Interviewer: The target is a pectinesterase inhibitor domain-containing protein from melon, Cucumis melo, possibly just one domain of it: TTDLKGLAIYTLNLAHTNARKSLTLANSLAKSTTNPQLKQCYSSCAESYDEAVGDTENAQKDLALGDFNAVNIVTSGAMTEIDDCHDKFT

The starting binder is a nanobody of 126 residues: EVQLLESGGGLVQAGDSLRLSCAASGRRFSRRIMGWFRQAPGKEREFVAAISGSGDSTYYADSVKGRFTISRDNAKNTVYLQMNSLKPEDTAIYYCAASKAPNFAHPYLADRYSYWGQGTQVTVSS

In silico complex, binder last:
Amino acid sequence: TTDLKGLAIYTLNLAHTNARKSLTLANSLAKSTTNPQLKQCYSSCAESYDEAVGDTENAQKDLALGDFNAVNIVTSGAMTEIDDCHDKFT
Amino acid sequence: EVQLLESGGGLVQAGDSLRLSCAASGRRFSRRIMGWFRQAPGKEREFVAAISGSGDSTYYADSVKGRFTISRDNAKNTVYLQMNSLKPEDTAIYYCAASKAPNFAHPYLADRYSYWGQGTQVTVSS
Repeated sequence: TTDLKGLAIYTLNLAHTNARKSLTLANSLAKSTTNPQLKQCYSSCAESYDEAVGDTENAQKDLALGDFNAVNIVTSGAMTEIDDCHDKFT
Repeated sequence: EVQLLESGGGLVQAGDSLRLSCAASGRRFSRRIMGWFRQAPGKEREFVAAISGSGDSTYYADSVKGRFTISRDNAKNTVYLQMNSLKPEDTAIYYCAASKAPNFAHPYLADRYSYWGQGTQVTVSS
């Protein structure tokens, strides 16, 4: 369980970092883009990444409290947010 | 970016009712957990009430159960706090808060909320 907790912490930290980087990029692109449709797409992705940042932060806090069930639920939510943004660009 | 603006505060007498509103900007309001917190002078901010994105789940601090009701109107991007049977102890600045994520776990913890309003003053005279 110690190895699983360590892996979960590492994985969540990486997911959180990636979500924050993606959020920053999406916000920057939404600001700089003048095409209305593309601006809307970047803004929608930023909202998805913002939600994923929240999901991963909550999972980190729940894991620290020993609440592994809530971590599973929040982690699934973060993956849904990433998928939603991907769908908007494909 | 979410911005929150509370309204409806004021000066009332004990036993009176007030309804606070919080208008939210930005996208995905219906996915966000919304919460009300309050801070009396010289005290730490404390949890009051929270509601899930769909409105199906609510959670209240023991000190307000049966007197306060949280609700939301997702069509208007607004969350409400109906405060009945007000007491002088309810005097505080009331803050609206919104989450980034939809999971309704531990909604009484302030760290679940990423966006905060500037607050509205509620004063209940004895």

How does it sit?

Designer: Every structure and outcome here is computed, not measured. Numbering runs sequentially along each chain, without an antibody scheme. The nanobody lies against a largely helical, acidic surface. From CDR1, R27 reaches the target's Q40 and E47, R28 its E47, S48 and E51, and R31 its E51 and E81. From CDR3, K100, A101 and Y115 cover the target's stretch from D50 to D55. N103 meets its V74, H106 its loop residue D67, D111 its K61, and R112 its N58 and D62.

Interviewer: Call the best design so far the parent. In CDR3, R112 rests against the target's N58 and forms a salt bridge with its D62. Would R112N be preferred over the parent?

Designer: No, the parent is predicted to bind far better. The variant has no reliable pose. Asparagine is short and neutral, so it probably cannot replace the bridge to D62.

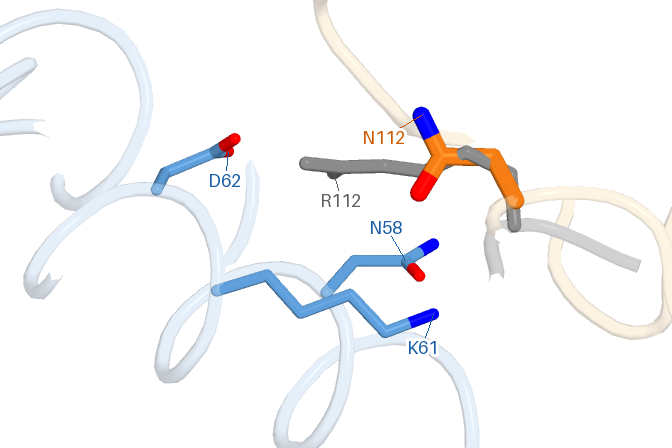
R112N beside the target's N58, K61 and D62, with the old side chain gray, the new one orange and target residues blue. Dashes in these pictures mark polar contacts in a single prediction; the text follows the consensus of the predictions, so the two can differ.

Interviewer: R31 in CDR1 lies against the target's E51 and pairs with the charges of E51 and E81. Is the R31Y version a better binder?

Designer: No, it is predicted to be much poorer, and its placement is uncertain. I infer that a neutral aromatic ring suits those glutamates less than a flexible, positive side chain does.

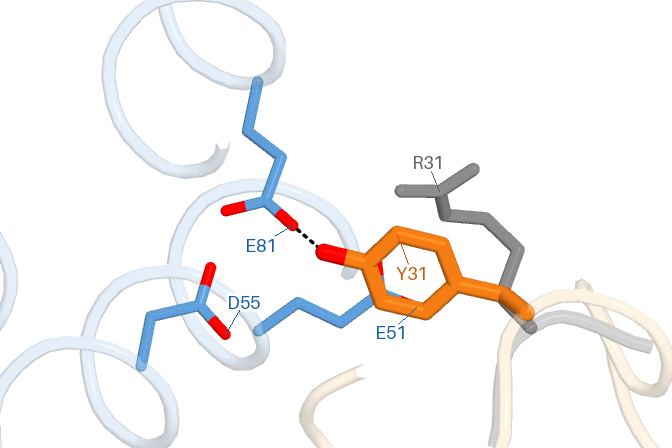
R31Y with the target's E51, D55 and E81.

Interviewer: True or false: R112L, replacing the arginine that meets the target's N58 and D62, strengthens binding.

Designer: False; predicted binding gets far weaker, with no dependable pose. Leucine can mimic some of arginine's hydrocarbon stem, but it offers a carboxylate nothing, which may explain the loss.

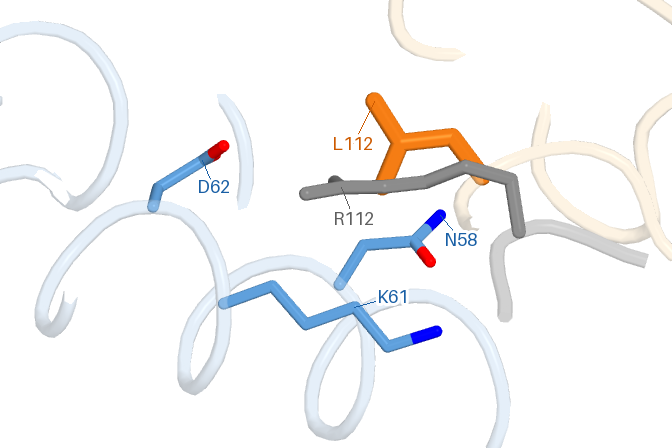
R112L with the target's N58, K61 and D62.

Interviewer: K100 in CDR3 lies across the target's D50, V53 and G54, with a salt bridge to D50. Would K100Y be favored?

Designer: No, the parent has the better predicted binding. The variant doesn't settle convincingly on the target. The charge is gone, and a rigid ring may fit badly so close to the helix; this design cannot separate those effects.

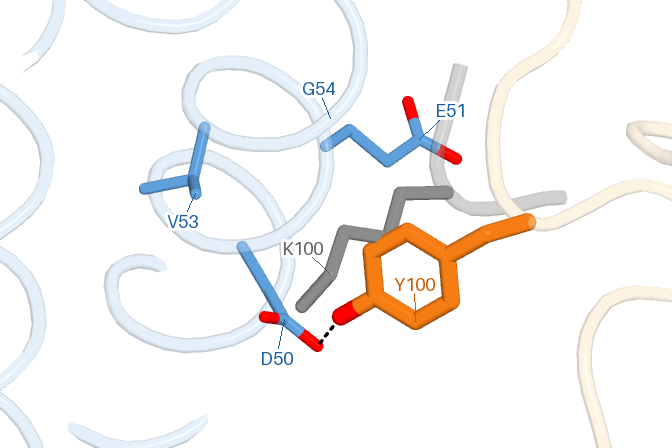
K100Y with the target's D50, E51, V53 and G54.

Interviewer: Does R112S, at the position touching the target's N58 and D62, make a better binder?

Designer: No, a far poorer one in the prediction, again without a trustworthy pose. Serine is unlikely to clash, so the problem seems to be losing arginine's reach and charge.

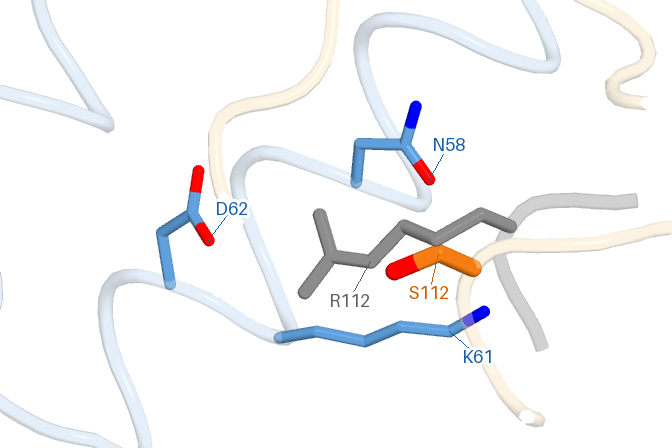
R112S with the target's N58, K61 and D62.

Interviewer: R27 in CDR1 hydrogen-bonds to the target's Q40 and leans on its E47. True or false: R27K tightens binding.

Designer: False; modelled binding is essentially unchanged, so the parent stays. Lysine gives up Q40 but stays against E47 and forms a salt bridge with it, as does the binder's R28. The exchange appears to even out.

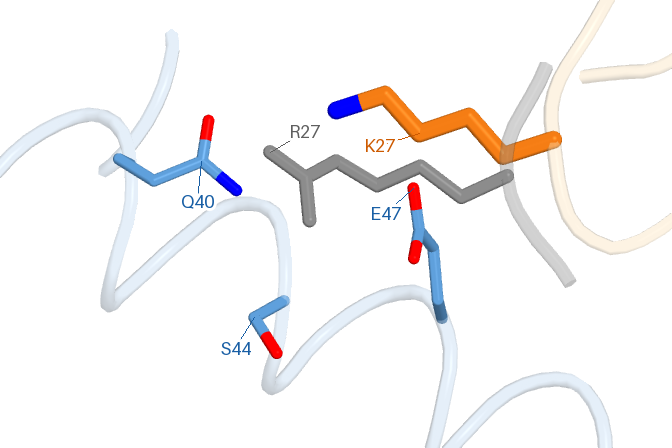
R27K with the target's Q40, S44 and E47.

Interviewer: The binder's D56, in CDR2, has no lasting contact with the target. Would D56G be preferred?

Designer: Yes, it is predicted to bind better and becomes the parent. Glycine makes no steady contact either. Elsewhere, the binder's R28 gains a hydrogen bond to the target's S44 backbone and a salt bridge with E47, and no longer sits near the like charge of the target's K88. R112 loses its touch on N58. Removing a negative charge may help against an acidic target, or glycine may relax the loop, but no direct contact explains the gain.

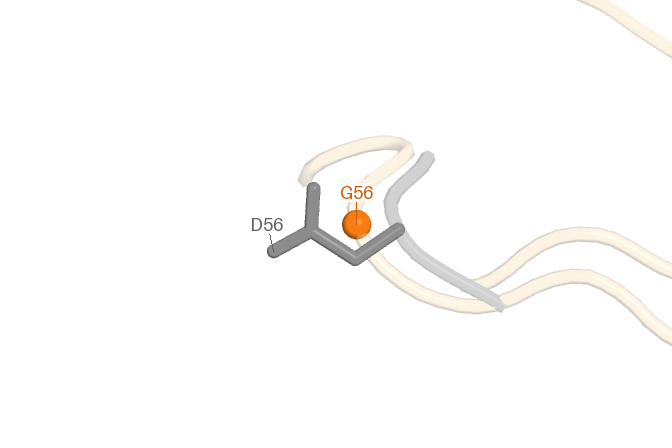
D56G, with no target residue close enough to be drawn.

Interviewer: In this parent, R112 keeps its salt bridge to the target's D62. Is the R112Q version a better binder?

Designer: No, it is expected to be far poorer, and no clear pose emerges. Glutamine is fairly long and can donate hydrogen bonds, which suggests that polarity without charge is not enough here.

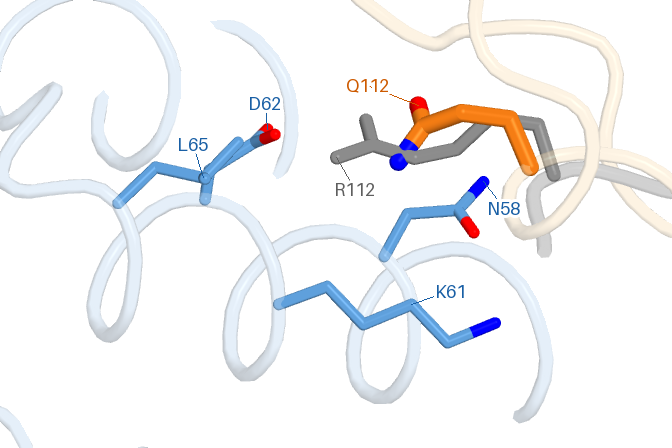
R112Q with the target's N58, K61, D62 and L65.

Interviewer: F104 in CDR3 makes no consistent target contact. True or false: F104T strengthens binding.

Designer: True, predicted binding improves, and the parent now carries D56G+F104T. Threonine only grazes the target's N58, but the binder's P102 now rests on E51, and R112 on N58 and K61. Dropping the bulky ring may let CDR3 seat more closely.

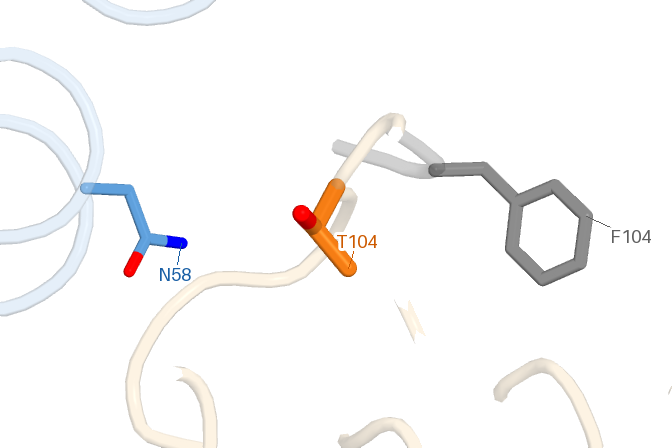
F104T with the target's N58.

Interviewer: R31 now lies against the target's E51 and forms a salt bridge with it. Would R31G be favored over the parent?

Designer: No, the parent is far ahead in predicted binding. The variant's position on the target is unresolved. Glycine leaves no side chain to meet E51, a likely cause, and it may loosen CDR1 too.

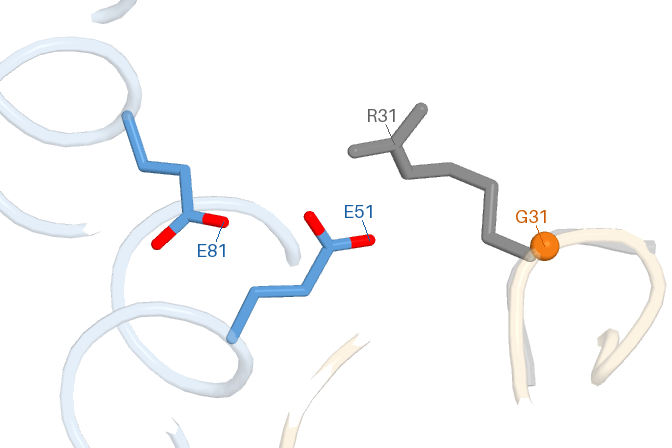
R31G laid onto the parent's pose, with the target's E51 and E81.

Interviewer: Here K100 touches the target's D50 and G54 and pairs with D50's charge. Does K100V give a better binder?

Designer: No, they are predicted to be on par, and lysine stays. Valine still sits against D50, without the salt bridge. The binder's P102 gains contact with the target's E81, while R112 loses N58. So the charge looks dispensable, at least in this parent, and tyrosine's trouble may have been its bulk.

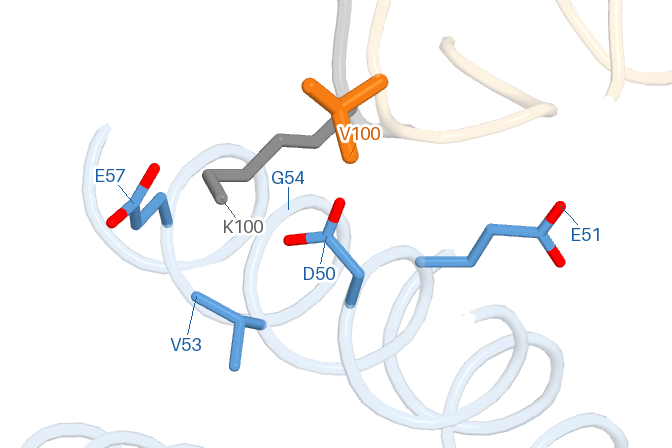
K100V with the target's D50, E51, V53, G54 and E57.

Interviewer: R112 now lies along the target's N58 and K61, close to K61's like charge, and bridges to D62. True or false: R112I strengthens binding.

Designer: False; computed binding is much weaker, with no credible pose. Any relief of repulsion from K61 seems outweighed by losing the partner for D62, as with the other neutral replacements.

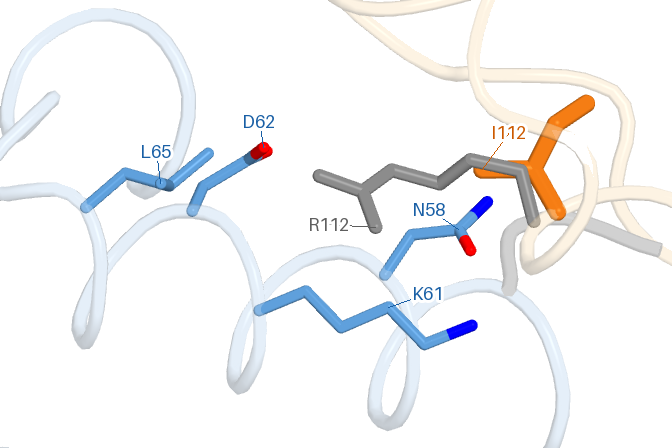
R112I with the target's N58, K61, D62 and L65.

Interviewer: Would R31H, replacing the arginine that touches and charge-pairs with the target's E51, be preferred?

Designer: No, the parent is predicted to bind better, though the drop is smaller than with tyrosine or glycine. Histidine stays against E51 and hydrogen-bonds to it, while the binder's K100 comes near the target's positive R20. A mostly neutral histidine probably recovers only part of what the salt bridge provides.

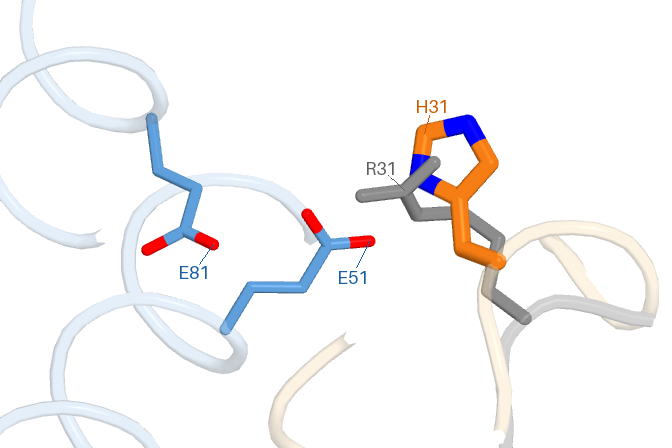
R31H with the target's E51 and E81.

Interviewer: D111 in CDR3 rests against the target's K61 and shares a backbone hydrogen bond with it. Is the D111S version a better binder?

Designer: No, it is predicted to be far poorer. Serine keeps the same contacts, so they don't explain the result. Aspartate might offer K61 a favorable charge or hold CDR3 in shape, but that is conjecture.

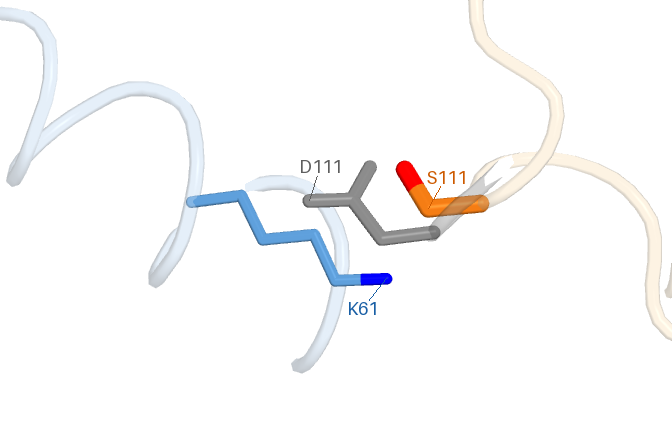
D111S with the target's K61.

Interviewer: N103 in CDR3 now only brushes the target's N58 and V74. True or false: N103W strengthens binding.

Designer: True, predicted binding improves greatly, and the change joins the parent. Tryptophan lies on the target's A70, I73 and V74, although R112 loses contact with N58. The broad ring probably buries a hydrophobic patch that the small, polar asparagine leaves exposed.

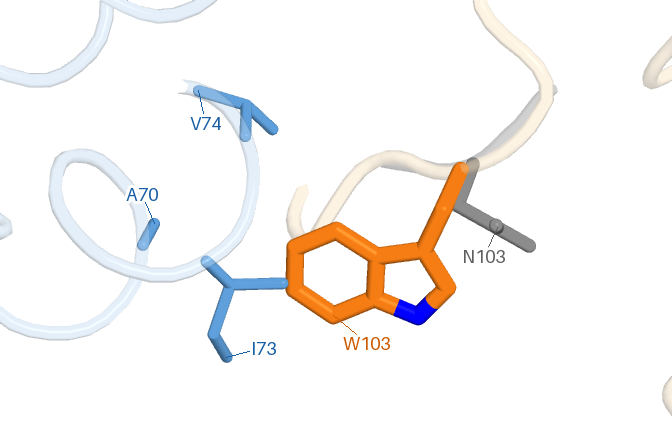
N103W with the target's A70, I73 and V74.

Interviewer: L109 in CDR3 makes glancing contact with the target's L65. Would L109Y be favored?

Designer: No; neither is predicted to bind better, so leucine stays. Tyrosine also just skims L65, suggesting that extra size here finds little more surface to cover.

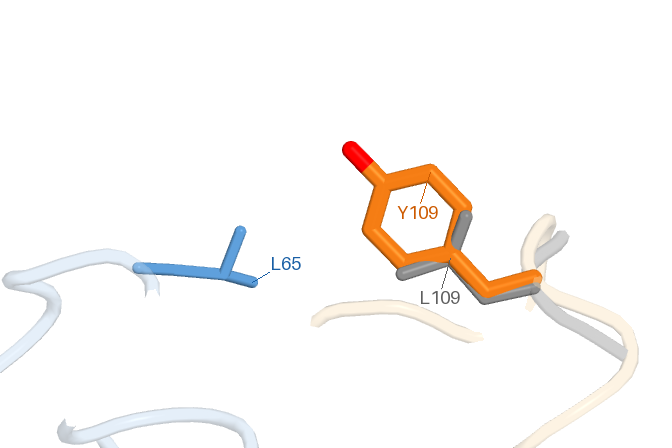
L109Y with the target's L65.

Interviewer: Which design is best overall?

Designer: D56G+N103W+F104T, which is predicted to bind far better than the start and has a confidently modelled interface. Its sequence is: EVQLLESGGGLVQAGDSLRLSCAASGRRFSRRIMGWFRQAPGKEREFVAAISGSGGSTYYADSVKGRFTISRDNAKNTVYLQMNSLKPEDTAIYYCAASKAPWTAHPYLADRYSYWGQGTQVTVSS

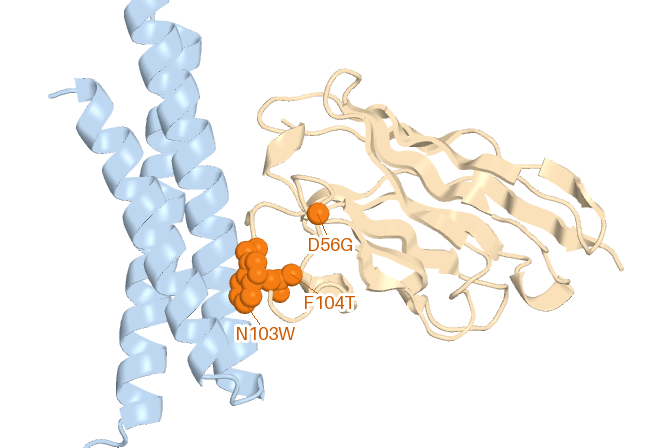
The whole final complex, with the target pale blue, the binder pale orange and the side chains that differ from the start as orange spheres.

Interviewer: What does this target want from a binder?

Designer: The predictions favor positive side chains facing its acidic residues, together with cover for its hydrophobic patch. On the binder, that means arginine at 112 for the target's D62, arginine at 31 for its E51, and a large aromatic, tryptophan, at 103 for its A70, I73 and V74. Aspartate is preferred to serine at 111, beside the target's K61. The binder's R28, A101, P102, H106 and Y115 also line the interface, though no change probes them.

There is more freedom elsewhere: arginine or lysine at 27, lysine or valine at 100, and leucine or tyrosine at 109. Glycine at 56 and threonine at 104 seem to help indirectly. The predictions argue against neutral replacements for R31 or R112, against swapping D111 for serine, and against a bulky ring like tyrosine's at 100.